Student: The target is an extensin family protein from Rhodobacterales: MSAIPGKIKGCGVENPVSVTSVAGIPLSRAATMDCNTAITLHNWVEKGVKPAVGRLGGGVARIDVISGYSCRTRNNQKGKRISEHGKGKAVDISGITLANGVSISVLKGWNSKAQGKLLRAMHQSACGPFGTVLGPSANSFHRDHFHFDTAKYRSGSYCK

The starting binder is a nanobody: EVQLVESGGGVVQPGGSLRLSCAASGSTFNIIMMAWYRQAPGKQRELVALIYNDGGTMSADSVKGRFTISRVNAKDTVYLQMNSLRPEDTALYYCYMMKILRRHLVEYWGQGTLVTVSS

Computed backbone of the complex, before any changes:
Amino acid sequence: MSAIPGKIKGCGVENPVSVTSVAGIPLSRAATMDCNTAITLHNWVEKGVKPAVGRLGGGVARIDVISGYSCRTRNNQKGKRISEHGKGKAVDISGITLANGVSISVLKGWNSKAQGKLLRAMHQSACGPFGTVLGPSANSFHRDHFHFDTAKYRSGSYCK
Amino acid sequence: EVQLVESGGGVVQPGGSLRLSCAASGSTFNIIMMAWYRQAPGKQRELVALIYNDGGTMSADSVKGRFTISRVNAKDTVYLQMNSLRPEDTALYYCYMMKILRRHLVEYWGQGTLVTVSS
């Protein structure tokens, strides 16, 4: 397996994989990440997403992904550290699509009665498997997606 | 490129045991994990147990203590030992493999083997 060399200091992925599906569920777009992050995403879909959705709308049919690997600073802010996306350790999730075609997005669903409960269950289930779990309650940069990364800055998960 | 062939399914009485096997053929290097999934009529496919390339395992809570996944012969065959079977274990059981192929994470599924637990 070939590493992805970084264009900027702090970027690059040693064991990259392109991921188009996990746990039998397609991603809305291919996302590049390290193997550990892909395995963690697989386990999150199995133990978090599928149970939270259950049979609603025929079950989960797609994970709506914004990005995996991207060589940029955190929140694209000047002077900040390179984000975990630049190390292949992060994935941004904008929502899910159900088998009946219904889309449940973080942006539109987080503060709705029924969809918000589901999205919060999905978000909370990422706590533990991922080291950092951010959503709309973390800051304004995450109002339309979840950020999950496998970086180990601390002994437990940071979940907001 | 990879084909997964399950065997060992059948009809068994409650409390009985079965051992499923899954033989992988084709290119079997760079395996990340293998697993057993099941799908009962009218239900979604669910993970039963998995085994990572390093030998670590995980099981669904519904089968903990009753089912054991194992692997022998250089990771080409996995087994599911199913003990204390219950009617709710009736399902089509699928073998699953996740591996890396040319920098892509790929998933393979078998055609399934039927397990019926009838009282």

Where do they meet?

Tutor: Every structure and outcome here is computed, and none is measured. Numbering runs sequentially along each chain, without an antibody scheme.

The site has two parts. On a target helix, binder Ile32 and Tyr52 rest against Ile39, and binder Met33 and Met98 against His42. Framework Tyr37 hydrogen-bonds to target His42 and Glu46. Nearby, the binder's CDR3 loop follows a target strand, pairing backbones with its Ser18, while binder Glu107 meets the target loop from Ser21 to Gly24.

Student: Good or bad for binding: Met58→His + Ile100→Tyr + Glu107→Gln?

Tutor: Very bad, by prediction. Binder Ile100 originally lies against target Met1 and Val17, while Met58 only grazes the helix. Glu107 hydrogen-bonds to target Ser21 and the backbone of Ala23 and Gly24. Losing its charge may weaken those bonds, but the variant has no reliable pose to confirm that. The start remains the running best.

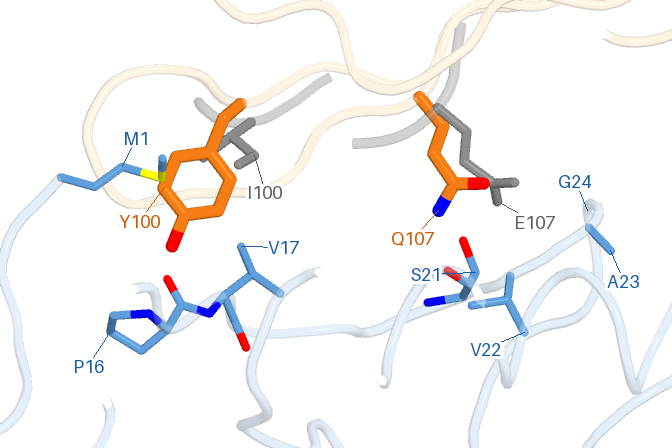
Glu107→Gln and Ile100→Tyr, laid onto the starting pose near target Val17 and Ser21, with old side chains gray, new ones orange and target residues blue. Throughout, dashed lines are the polar contacts of just the one model drawn; the text counts only contacts that most of the models share.

Student: Is Tyr96→Phe + Arg103→His + His104→Phe an improvement over the running best?

Tutor: No, it's a large predicted step backward. Beforehand, binder Arg103 and His104 both meet target Ser18, and Tyr96 brushes target Ala23 and His42. The new design cannot be placed confidently, so the cause stays open.

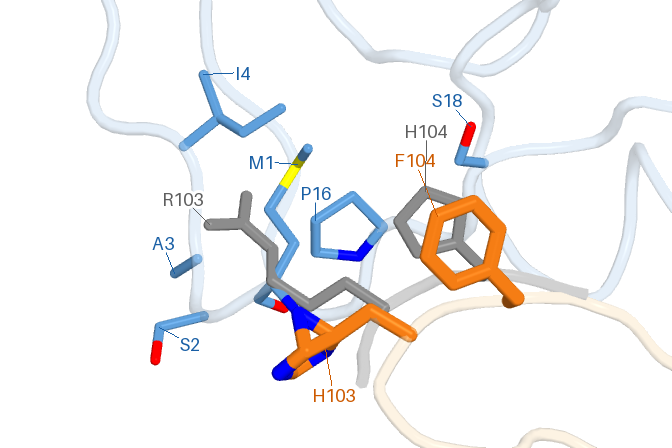
Arg103→His and His104→Phe near target Ile4, Pro16 and Ser18.

Student: Does Ile100→Lys + Arg103→Met give a tighter or a looser binder?

Tutor: Much tighter, as modelled, and it becomes the running best. Lys100 keeps the contact with target Val17 and adds hydrogen bonds to Asn15 and the Pro16 backbone. Met103 retains the backbone bond to target Ser18 and settles against Met1, Ile4 and Pro16. Lysine's long chain and polar tip plausibly suit the strand's edge, and methionine the nonpolar patch, though neither change can take sole credit.

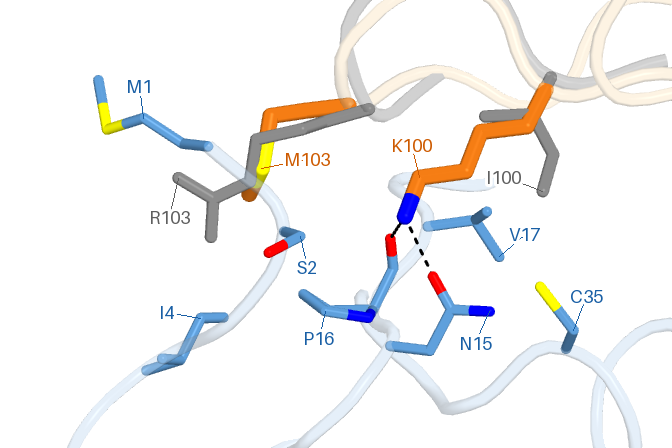
Arg103→Met and Ile100→Lys beside target Ile4, Asn15, Pro16 and Val17.

Student: Is Ile32→Leu + His104→Lys good or bad for binding?

Tutor: Good, in the prediction, and both changes carry forward. In CDR1, Leu32 still meets target Ile39 and now reaches Cys35 too, perhaps because its branch sits farther from the backbone. Lys104, like the histidine, only skims the target strand. The contacts point toward leucine without isolating it.

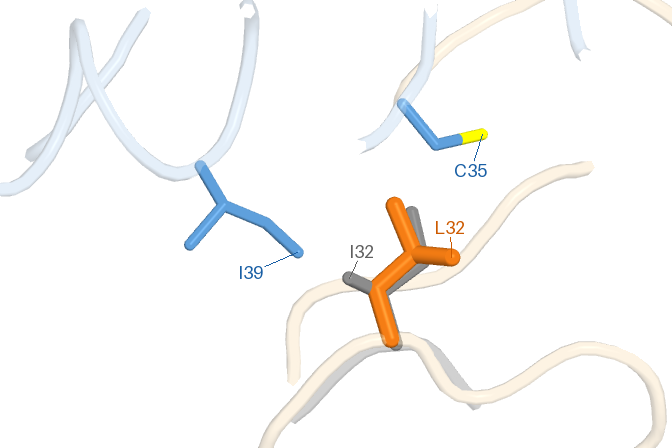
Ile32→Leu beside target Cys35 and Ile39.

Student: Does Tyr96→Phe + Glu107→Asp improve on the running best?

Tutor: No, predicted binding falls sharply. Either ring at binder position 96 rests on target His42. Asp107, however, loses glutamate's hold on target Ser21, Val22 and Ala23, and the backbone bond from binder Leu105 to target Ser18 also disappears. Aspartate has the same charge but is one carbon shorter, which suggests that reach matters here.

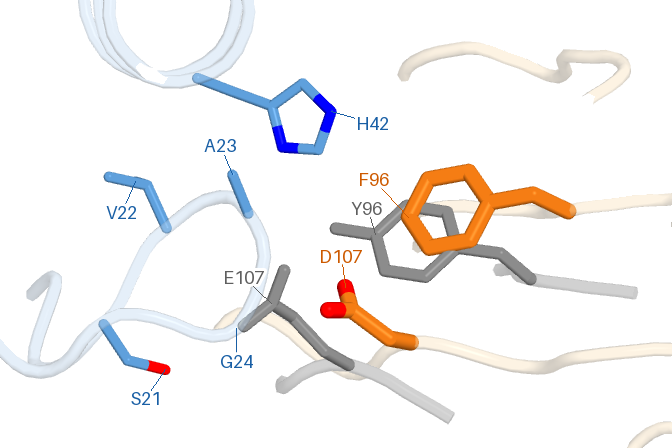
Glu107→Asp and Tyr96→Phe with target Ser21 through Gly24 and His42.

Student: Tighter or looser with Tyr96→Asp + Lys104→Arg?

Tutor: Far looser is the expectation, and no dependable pose emerges. Binder Lys104 has little contact to lose, whereas Tyr96 lies against target His42. Replacing that ring with a small charged group may be the costlier change.

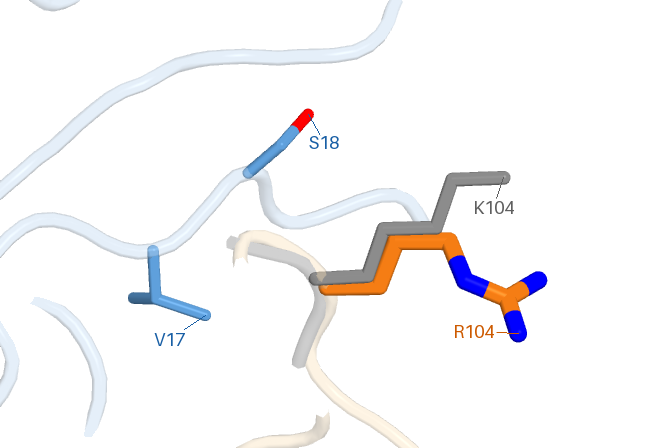
Lys104→Arg near target Val17 and Ser18.

Student: Good or bad: Met33→Tyr + Tyr52→Leu + Met58→Asn?

Tutor: Predicted to be very bad. All three face the helix in the running best: Met33 at target His42, Tyr52 at target Ile39 and Asn43, and Met58 at target Lys47. Tyrosine might crowd the histidine, and leucine cannot offer a side-chain hydrogen bond, but the variant's placement is too uncertain to tell.

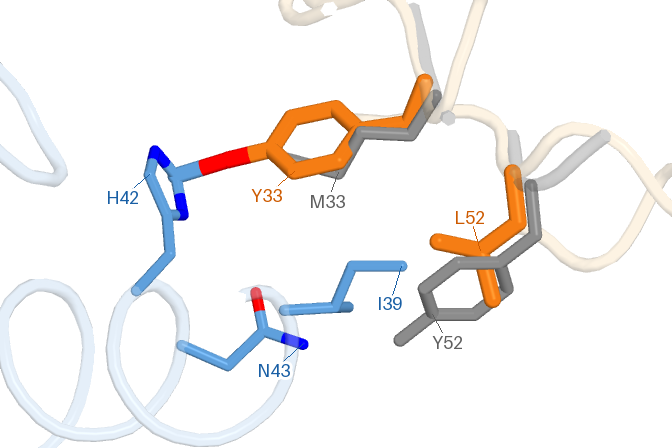
Binder Met33→Tyr and Tyr52→Leu beside target Ile39, His42 and Asn43.

Student: Is Lys100→Ile + Met103→Gly an improvement?

Tutor: No, it's a major computed setback. Ile100 touches target Val17 and Cys35 but gives up the hydrogen bond to Pro16. Gly103 keeps the backbone bond to target Ser18, yet has no side chain to cover Ile4 and Pro16. Backbone pairing alone apparently cannot replace what these side chains supply.

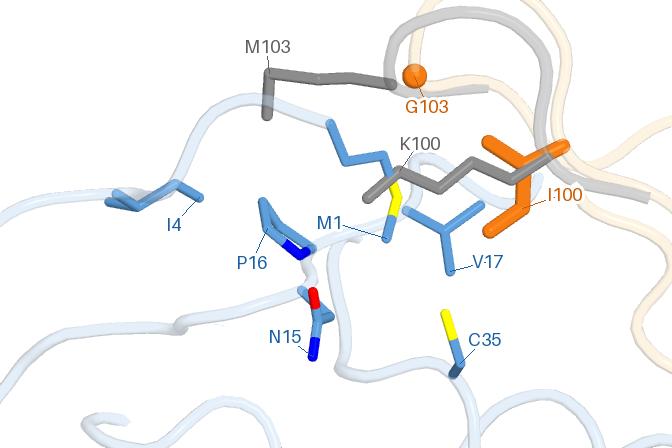
Met103→Gly and Lys100→Ile near target Ile4, Pro16, Val17 and Cys35.

Student: Relative to the running best, is Tyr52→Arg + Leu105→Phe tighter or looser?

Tutor: Much looser, by prediction. Arg52 stays against target Ile39 and hydrogen-bonds to Asn36 instead of Asn43. Phe105 keeps leucine's contacts with target Val17, Ser18, Val19 and Ala38, and adds Val22. These contacts don't explain the loss; touching more of the target need not mean fitting better.

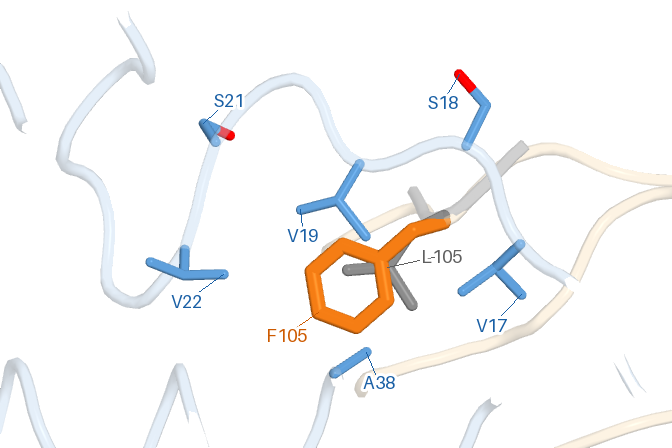
Leu105→Phe among target Val17, Val19, Val22 and Ala38.

Student: Good or bad for binding: Leu50→Tyr + Met98→Asn?

Tutor: Very bad, as computed, with no trustworthy pose. Binder Leu50 lightly touches target His42 and Asn43, and Met98 leans on that same histidine. Tyrosine may be too bulky there, or asparagine too short and polar to replace methionine.

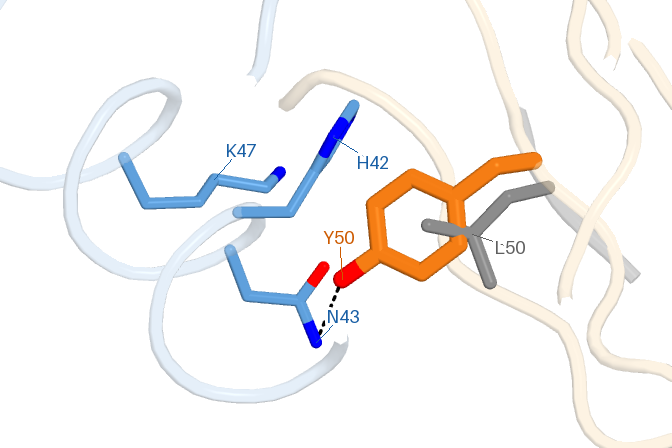
Leu50→Tyr near target His42, Asn43 and Lys47.

Student: Is Met33→Leu + Gly56→Ser + Met58→Ser an improvement over the running best?

Tutor: Yes, a predicted improvement, and all three are kept. Leu33 takes over the contact with target His42. In CDR2, position 56 still has no lasting contact, and Ser58 merely grazes target Lys47, where methionine rested. Elsewhere, binder Met98 gains target Ile39 and Glu107 gains a hydrogen bond to the target's Val22 backbone, while Tyr52 loses its bond to target Asn43. The benefit may come from a subtle reseating of the interface.

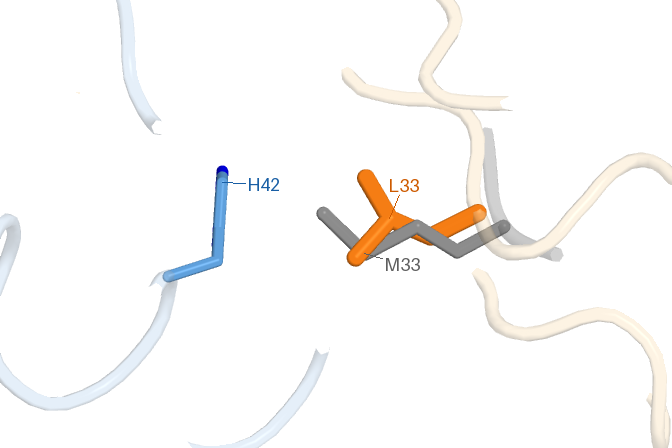
Binder Met33→Leu beside target His42.

Student: Is binding tighter or looser with Tyr52→Ile + Lys100→Gln + Glu107→Ser?

Tutor: Far looser, in the prediction. This removes the ring against target Ile39, the amine bonding to Asn15 and Pro16, and the carboxylate holding the Ser21 loop. Serine probably cannot reach that loop, but without a confident placement the blame cannot be divided.

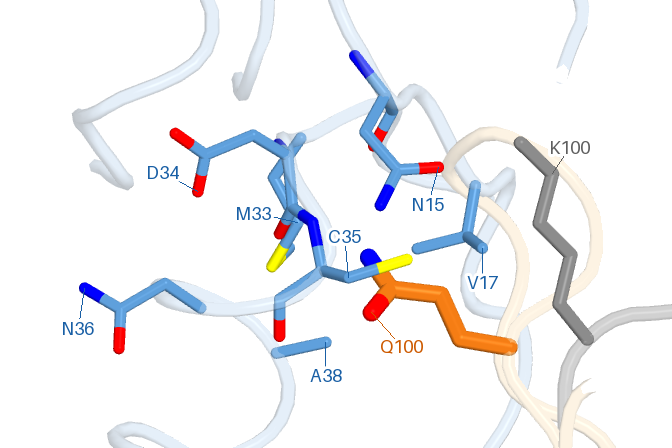
Lys100→Gln, laid onto the earlier design's pose near target Asn15 and Val17.

Student: Is Leu32→Tyr + Leu105→Phe good or bad?

Tutor: Very bad for predicted binding, and the pose is unresolved. Leu32 fits against target Cys35 and Ile39, and Leu105 against target Val17, Val19 and Ala38. Rings may overfill these spots. Both designs with Phe105 fare poorly, although each carries another change.

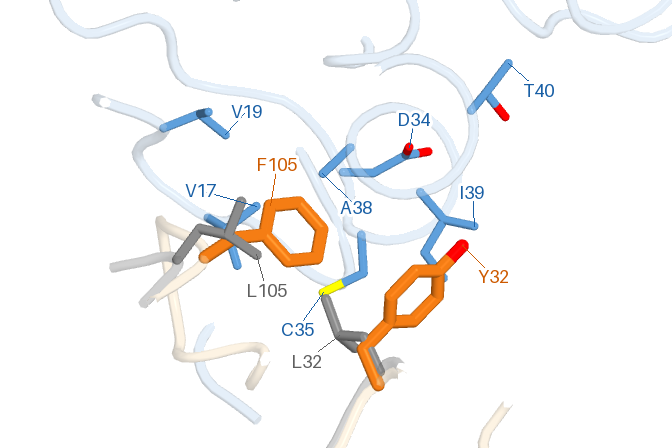
Leu105→Phe and Leu32→Tyr, laid onto the earlier design's pose near target Val17, Val19, Cys35 and Ile39.

Student: Does Leu32→Gly + Leu50→Phe + Ser58→Arg improve matters?

Tutor: No, it's modelled as a long step backward. Glycine removes the side chain covering target Cys35 and Ile39, while the other changes add bulk where the binder only brushes target His42 and Lys47. Lost packing and crowding are both plausible, with no reliable structure to decide between them.

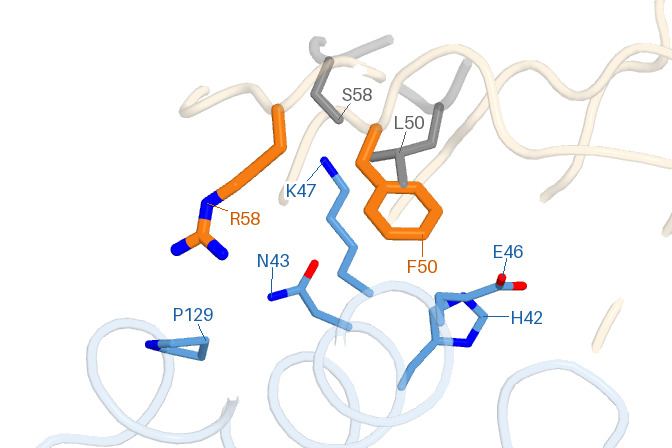
Ser58→Arg and Leu50→Phe near target His42, Asn43, Glu46 and Lys47.

Student: Tighter or looser: Met98→Ile + Lys100→Trp?

Tutor: Expected to be much looser. Met98 spans target Ile39 and His42, which the shorter isoleucine may not manage. Tryptophan is unlikely to reproduce lysine's bonds to target Asn15 and Pro16. Both are inferences, since the variant finds no convincing pose.

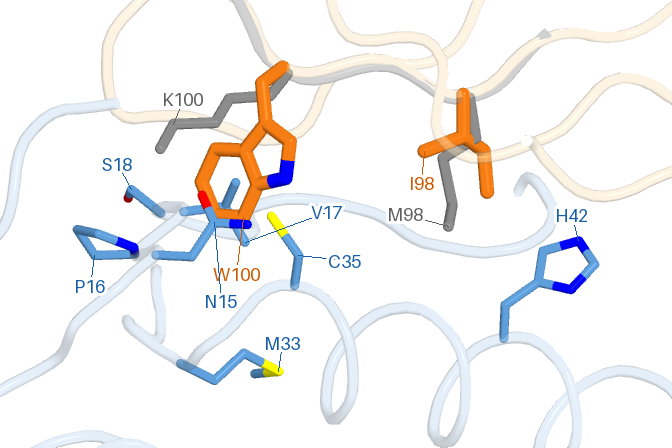
Lys100→Trp and Met98→Ile, laid onto the earlier design's pose near target Asn15, Pro16 and His42.

Student: Which design is best overall?

Tutor: The one carrying Ile32→Leu + Met33→Leu + Gly56→Ser + Met58→Ser + Ile100→Lys + Arg103→Met + His104→Lys. It is predicted to bind far better than the start, with a confidently modelled interface.

Its sequence is: EVQLVESGGGVVQPGGSLRLSCAASGSTFNILLMAWYRQAPGKQRELVALIYNDGSTSSADSVKGRFTISRVNAKDTVYLQMNSLRPEDTALYYCYMMKKLRMKLVEYWGQGTLVTVSS

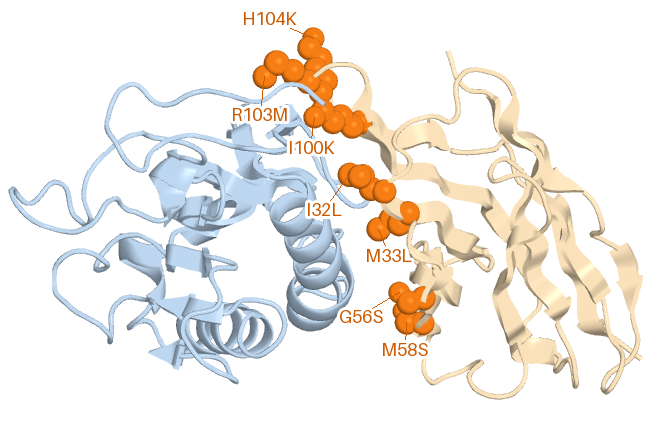
The final complex, with the target pale blue, the binder pale orange and side chains that differ from the start as orange spheres.

Student: What does this target want from a binder?

Tutor: Along the target strand, the predictions favor a CDR3 that pairs backbones with Ser18 and lays its own Met103 and Leu105 on the neighboring nonpolar surfaces. They also favor long, charged hydrogen-bonding side chains: Lys100 for target Asn15 and Pro16, and Glu107 for the target loop from Ser21 to Gly24.

On the helix, they favor binder Leu32, Leu33 and Met98, with the Tyr52 and Tyr96 rings, covering target Cys35, Ile39 and His42. Framework Tyr37 and Leu47 meet target Glu46.

They disfavor designs that shorten or neutralize binder Glu107, replace Lys100, strip the side chain from 32 or 103, or put aromatic rings at 32, 33, 50 or 105. Because these changes always come in combinations, each warning is a pattern rather than an isolated effect.